User: The target is a helix-turn-helix transcriptional regulator from the Terrabacteria group.

Target sequence: MSIILRLDRVMADRKISLNDLAEQVGIANVNLSKIKTGKISAIRFSTLEAICDILDCQPGDILEYKREDKKRNNSDEQDMNNKDE

Starting nanobody sequence: EVQLVESGGGLVQPGGSLRLSCAASGFKFSIHRISWVRQAPGKGLEWIGYIGIGGTTEYNPSLKSLVTISRDNSKNTLYLQMNSLRAEDTATYYCARPKPGSYPAYPDVDAFEYWGQGTTVTVSS

Here is the predicted structure of the unmutated complex.
């Protein structure tokens, strides 16, 4: 969880709903919802570009690096689960 | 019933200035980016620029020094200010809303789903 998605913050600043943003980007609401809630492990540059383009923002407004503090046992986490949707 | 209606065109002398308006209705203007596009007689479409929902503008580099795009969300209106007009700026000027997933910087008729009727600017002495 070192990379945090702040799409919710940018959407609030622009007063745009999930449905409206998904429509303009041209992706399904469920896929945008995963991005908004941070329930993804990857984002395509093309998707990030489209979101930034519509919201009139920079990638750094959406992506934030936070050093994980106590979960440095990622080796245990990697051994136990490698899940995505 | 999405509508875009341009106005403010007319005859202007070389070196003159003109401000075009684009009145929007039938959609939530404040969350859509809109482009200005022009077409000179007998020529193809030429993208002028757009304004994003946060106010950032992007312009065709060849026109950047001559044009300014602004928006007033309280009036659902987009503006194009043109200065130092030349005969080559004679054209029909359109505002257009891009299709979902389309980039407004590529003025192809297939890139935009809604167009205004256009307003004609003639630069002539």
């Amino acid at each position: 969880m070192s990379i945090i998605l702040r799409l919710d913050r940018v959407m609030a600043d622009r007063k745009i709903s999930l449905n409206d943003l998904a429509e303009q980007v041209g992706i399904a609401n469920v896929n945008l919802s995963k991005i908004k809630t941070g329930k993804i492990s990857a984002i395509r540059f093309s998707t990030l570009e489209a979101i930034c383009d519509i919201l009139d923002c920079q990638p750094g407004d959406i992506l934030e690096y936070k050093r994980e503090d106590k979960k440095r046992n990622n080796s245990d986490e990697q051994d136990m689960n490698n899940k995505d949707e | 019933e999405v509508q875009l209606v341009e106005s403010g065109g007319g005859l202007v002398q070389p070196g003159g200035s003109l401000r075009l308006s684009c009145a929007a209705s039938g959609f939530k203007f404040s969350i859509h980016r809109i482009s200005w596009v022009r077409q000179a007689p007998g020529k193809g479409l030429e993208w002028i620029g757009y304004i994003g929902i946060g106010g950032t503008t992007e312009y065709n580099p060849s026109l950047k020094s001559l044009v300014t795009i602004s928006r007033d969300n309280s009036k659902n209106t987009l503006y194009l200010q043109m200065n130092s007009l030349r005969a080559e700026d004679t054209a029909t000027y359109y505002c257009a809303r891009p299709k979902p997933g389309s980039y407004p910087a590529y003025p192809d008729v297939d890139a935009f789903e809604y167009w205004g009727q256009g307003t004609t600017v003639t630069v002539s002495s």

All structures and binding outcomes here are computed predictions, not measurements.

Is binding gained or reduced with I31L in the binder's CDR1?

Expert: Predicted binding is greatly reduced. I31 rests against target I16 and D20, and its backbone hydrogen-bonds to target Q24. With leucine, no reliable complex emerges. Both side chains are hydrophobic and equally large, so shape probably matters here.

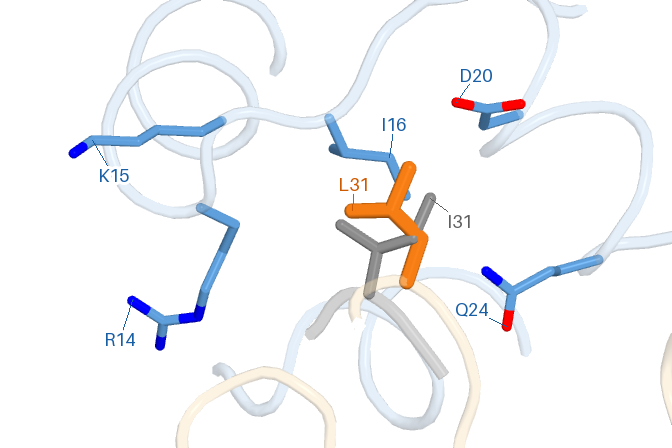
Binder I31L is shown with the old side chain gray, the new one orange, and target residues including I16, D20 and Q24 blue. Here and below, any dashes link polar atoms that lie close in one sampled model; the text goes by what most predictions agree on, which may be fewer bonds.

User: How does G54A in CDR2 affect the thermodynamic favourability of binding?

Expert: It is predicted to go up, and this variant becomes the reference. A54 keeps the backbone hydrogen bond to target D56 and adds packing against target R14 and D56. That seems to outweigh two losses: binder Y50's hydrogen bond to target D53, and binder Y103's contact with target E49.

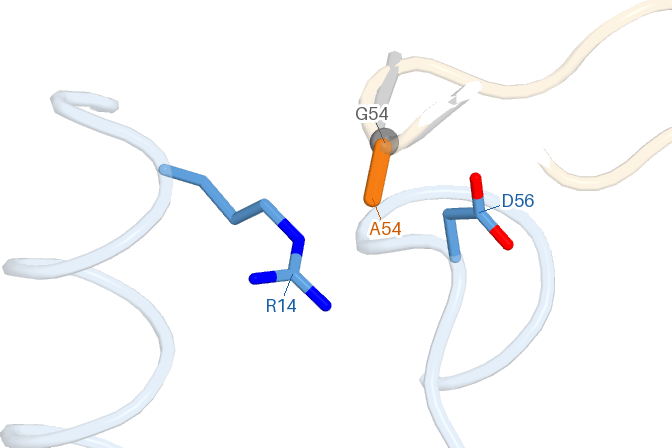
Binder G54A is shown with target R14 and D56.

User: Does H32Y in CDR1 make the binder less effective?

Expert: No, predicted binding is about equal, so the reference keeps H32. Either ring lies against target Q24, which suggests that the larger tyrosine adds little.

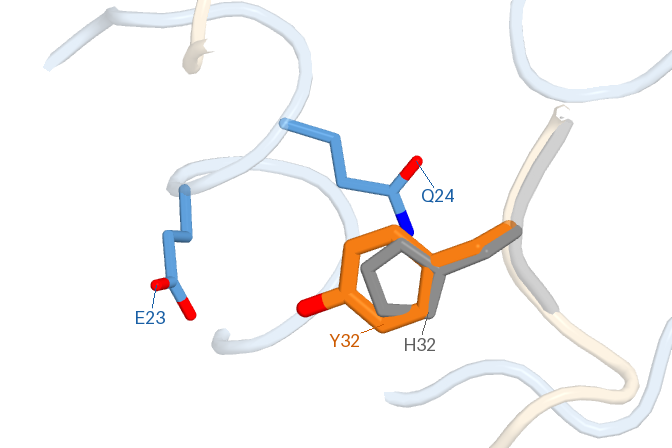
Binder H32Y is shown with target E23 and Q24.

User: Relative to the reference, does P100E in CDR3 give a tighter or a looser binder?

Expert: A far looser one, by prediction. P100 touches target Q24, whereas the glutamate variant cannot be placed with confidence. Proline's rigid ring may hold the loop in a shape that fits the target.

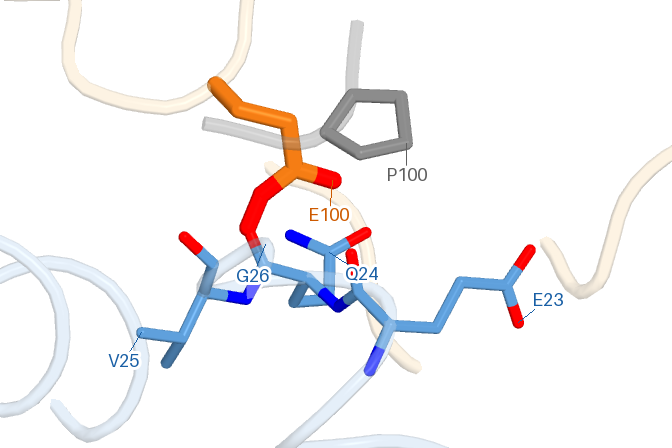
Binder P100E is shown with target E23, Q24, V25 and G26.

User: Is binding gained or reduced with T56S in CDR2?

Expert: Neither; it is computed to be essentially unchanged, and T56 stays. Both residues hydrogen-bond to target D56 through backbone and side chain. Serine retains the hydroxyl, so threonine's methyl appears dispensable.

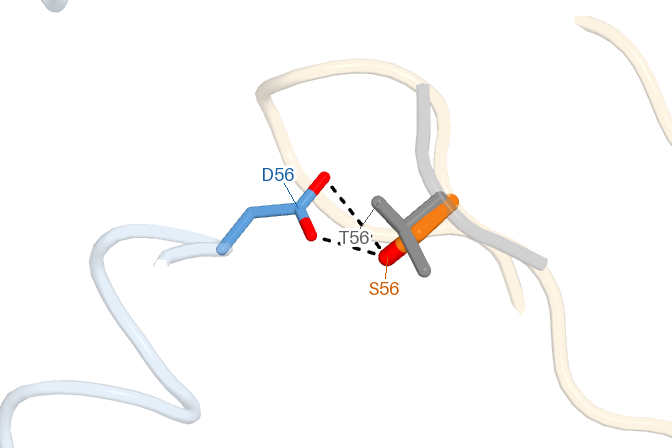
Binder T56S is shown with target D56.

User: What does T56N do to the favourability of binding?

Expert: It goes down sharply in the prediction. Threonine's hydrogen bonds to target D56 give way to an uncertain binding arrangement. Asparagine is polar too, but its longer amide probably cannot match the hydroxyl geometry that threonine and serine share.

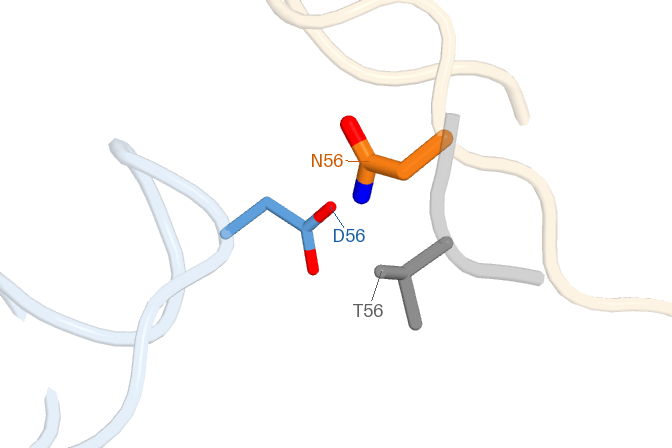
Binder T56N is shown with target D56.

User: Does I53D in CDR2 render the binder less effective?

Expert: Yes, it is predicted to be much less effective. Binder I53 nestles against target R14 and L55, and the variant finds no dependable fit. Despite the nearby arginine, a charged carboxylate likely makes a poor substitute for nonpolar packing.

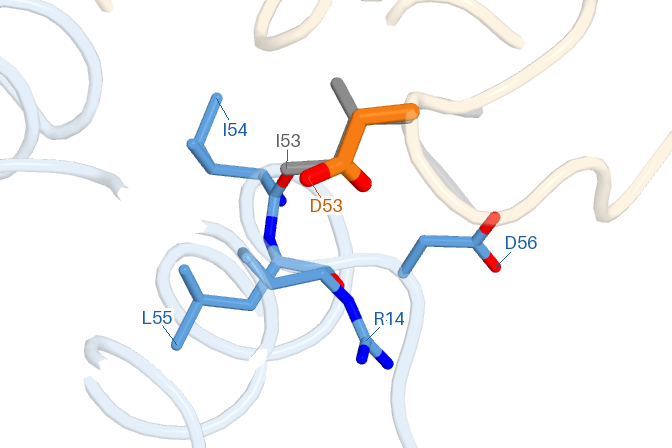
Binder I53D is overlaid on the reference pose, with target R14, I54, L55 and D56.

User: Is the R33P variant, altered in CDR1, tighter or looser than the reference?

Expert: Much looser, as modelled. R33 lies against D53 and I54 on a target helix, while proline leaves the complex poorly defined. It removes the long side chain and may also distort the backbone.

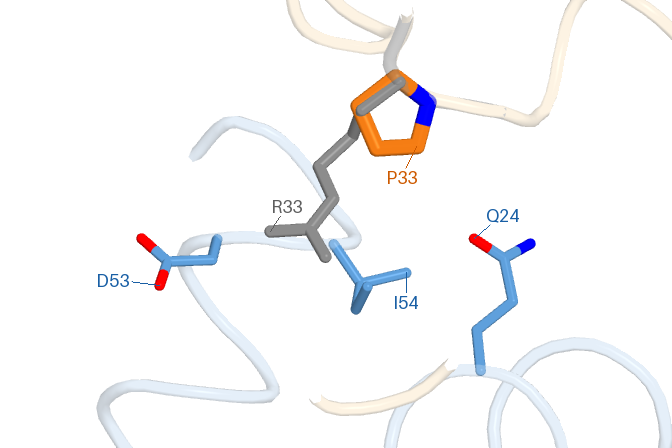
Binder R33P is overlaid on the reference pose, with target Q24, D53 and I54.

User: Is binding gained or reduced with G101E in CDR3?

Expert: Predicted binding is reduced. The backbone-to-backbone hydrogen bond with target Q24 survives, and glutamate adds contact with target G26, so the contacts alone don't explain the decline.

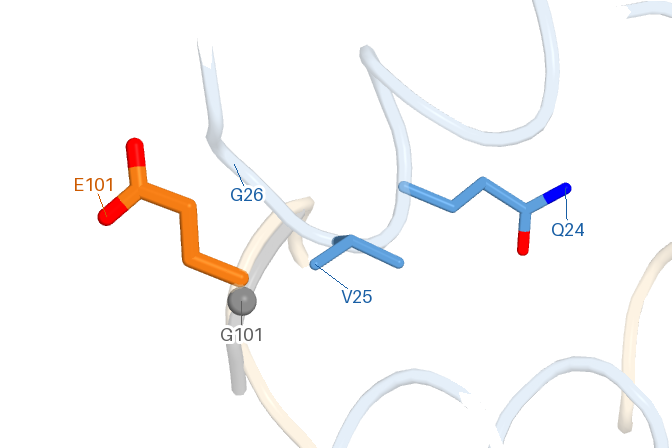
Binder G101E is shown with target Q24, V25 and G26.

User: How is the favourability of binding affected by I53P?

Expert: It is expected to fall steeply. No convincing complex replaces the one in which isoleucine meets target R14 and L55. Proline is uncharged yet fares badly, like aspartate, so this position probably needs isoleucine's reach and shape as well as its nonpolar character.

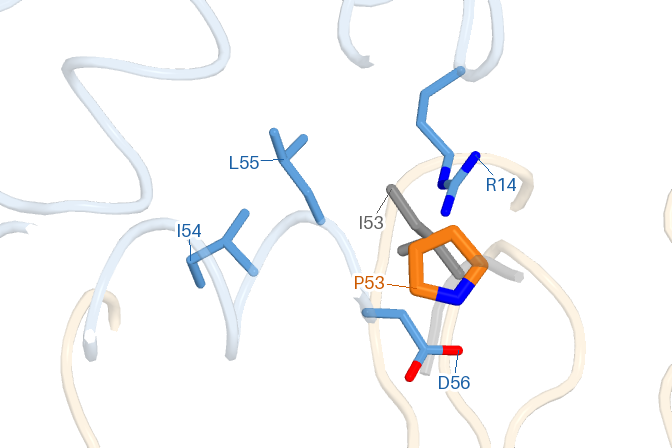
Binder I53P is shown with target R14, I54, L55 and D56.

User: Does A54D make the binder less effective?

Expert: Yes, far less effective in the prediction. A54 contacts target R14 and D56, but the aspartate variant has no reliable placement. Its carboxylate would sit near target D56, making charge repulsion a plausible cause.

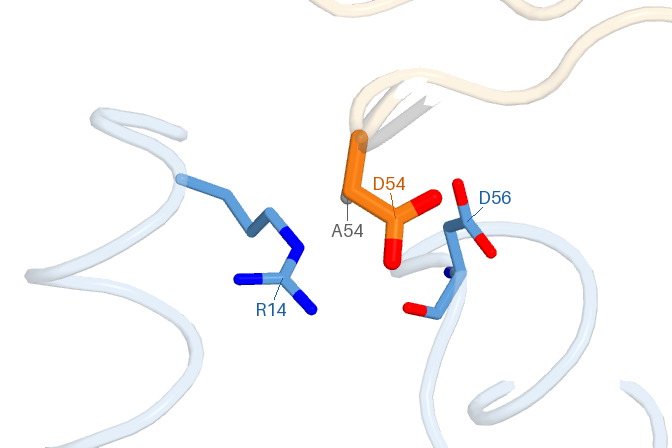
Binder A54D is overlaid on the reference pose, with target R14 and D56.

User: Does R33A bind more tightly or more loosely than the reference?

Expert: It is predicted to bind far more loosely. Without arginine against target D53 and I54, the docking becomes uncertain. Alanine is much gentler on a backbone than proline, so the missing side chain is the likely problem in both mutations.

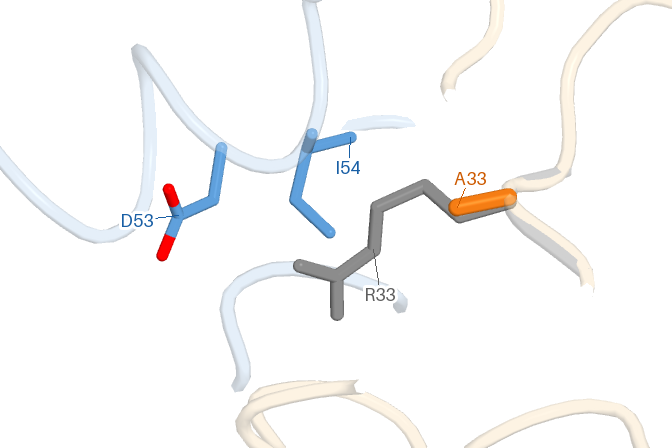
Binder R33A is overlaid on the reference pose, with target D53 and I54.

User: Is binding gained or reduced with G101D?

Expert: Reduced, by prediction. D101 preserves the backbone hydrogen bond with target Q24 and newly touches target V25. Both acidic replacements add contact yet do worse, so either negative charge is unwelcome here or the loop benefits from glycine's flexibility.

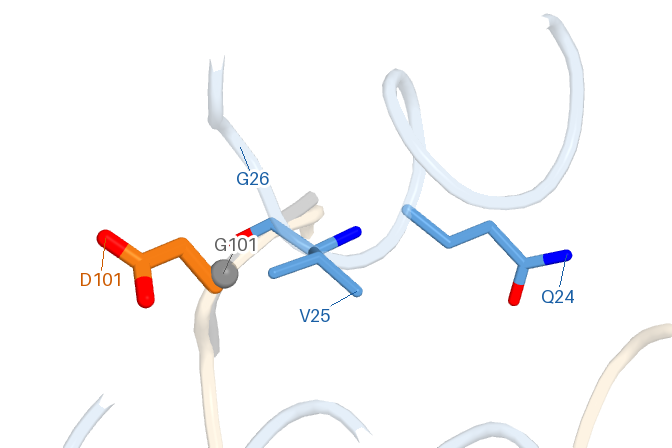
Binder G101D is shown with target Q24, V25 and G26.

User: How does A54Q affect the thermodynamic favourability of binding?

Expert: The computed favourability goes up, and the Q54 variant becomes the reference. Like alanine, glutamine contacts target R14 and D56 and keeps the backbone hydrogen bond to the latter. Elsewhere, binder Y50 regains its hydrogen bond to target D53. That may help, and a neutral amide may suit a spot between opposite charges.

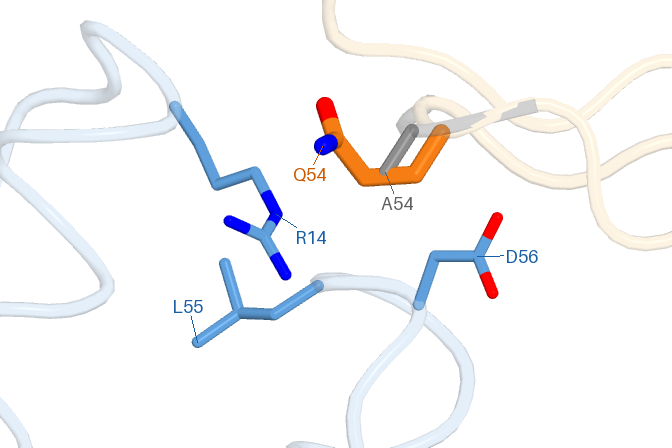
Binder A54Q is shown with target R14, L55 and D56.

User: Does Q54F render the binder less effective?

Expert: Yes, predicted binding is much weaker. Phenylalanine lies against target R14 and L55, giving up this position's packing and backbone hydrogen bond with target D56. Binder T56 gains packing on that aspartate, but binder I31, R33 and I53 lose theirs on target I16, D53 and R14, respectively. The bulky ring seems to shift the wider interface.

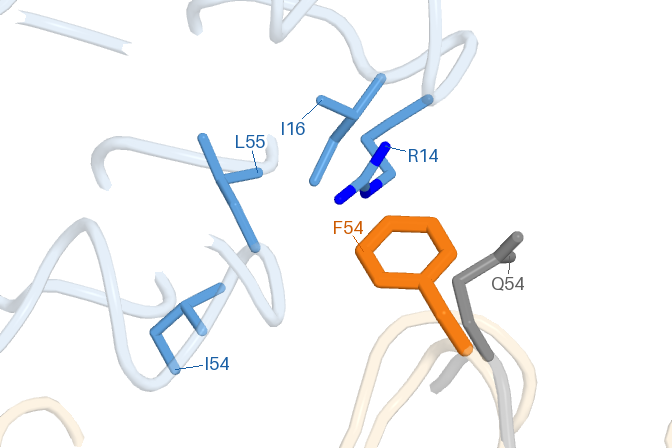
Binder Q54F is shown with the reference overlaid on the new pose, alongside target R14, I16, I54 and L55.

User: Relative to the reference, is the Y103R variant in CDR3 tighter or looser?

Expert: Tighter, as modelled, and it becomes the reference, with Q54 retained. Y103 leans on target D53, whereas R103 packs against target E49 and A50 and forms a salt bridge with that glutamate. A long, positive side chain likely complements this acidic stretch of helix.

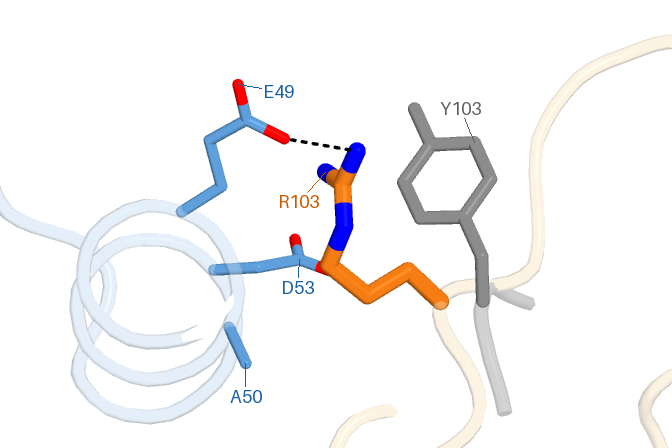
Binder Y103R is shown with target E49, A50 and D53.

User: With Q54 and R103 in place, is binding gained or reduced by R33A?

Expert: Predicted binding is again greatly reduced. In this reference, R33 packs against target D53 and I54 and also forms a salt bridge with that aspartate. Alanine leaves no trustworthy complex, so this trial suggests that R103 cannot stand in for R33.

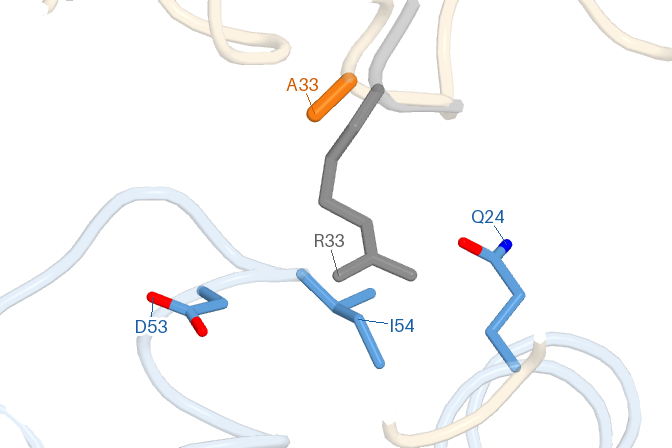
Binder R33A is shown with target Q24, D53 and I54.

User: Which design ranks best overall?

Expert: The one carrying G54Q and Y103R relative to the start. It is predicted to bind far better than the starting nanobody, with moderate confidence in the modelled interface.

Its sequence: EVQLVESGGGLVQPGGSLRLSCAASGFKFSIHRISWVRQAPGKGLEWIGYIGIQGTTEYNPSLKSLVTISRDNSKNTLYLQMNSLRAEDTATYYCARPKPGSRPAYPDVDAFEYWGQGTTVTVSS

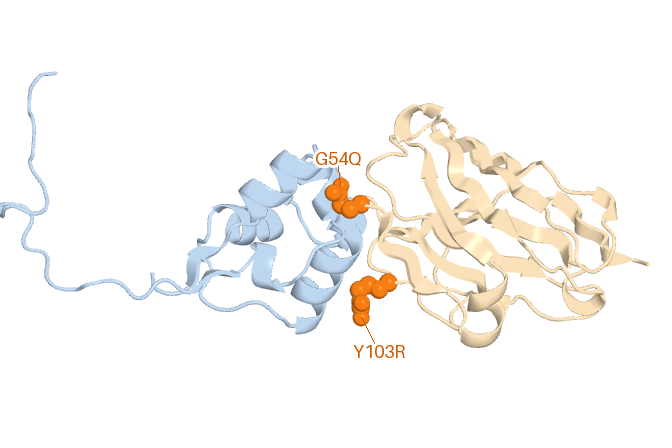
The whole final complex is shown with the target pale blue, the binder pale orange, and the changed side chains Q54 and R103 as orange spheres.

User: What does this target want from a binder?

Expert: The predictions favour arginines at binder positions 33 and 103, paired with target D53 and E49. They also favour isoleucine at binder 31, against target I16 and D20, and at binder 53, against target R14 and L55.

Around target D56, they favour backbone hydrogen bonds from binder residues 54 to 56, with glutamine at 54 ahead of alanine and then glycine, and a small hydroxyl side chain at 56. Near target E23 and Q24, they favour keeping binder P100 and G101, while binder 32 accepts histidine or tyrosine.

The binder changes they disfavour are acidic residues at 53, 54, 100 or 101, proline at 33 or 53, alanine at 33 and phenylalanine at 54. Even the mild-looking I31L and T56N carry large predicted costs, so side-chain shape appears to matter alongside polarity.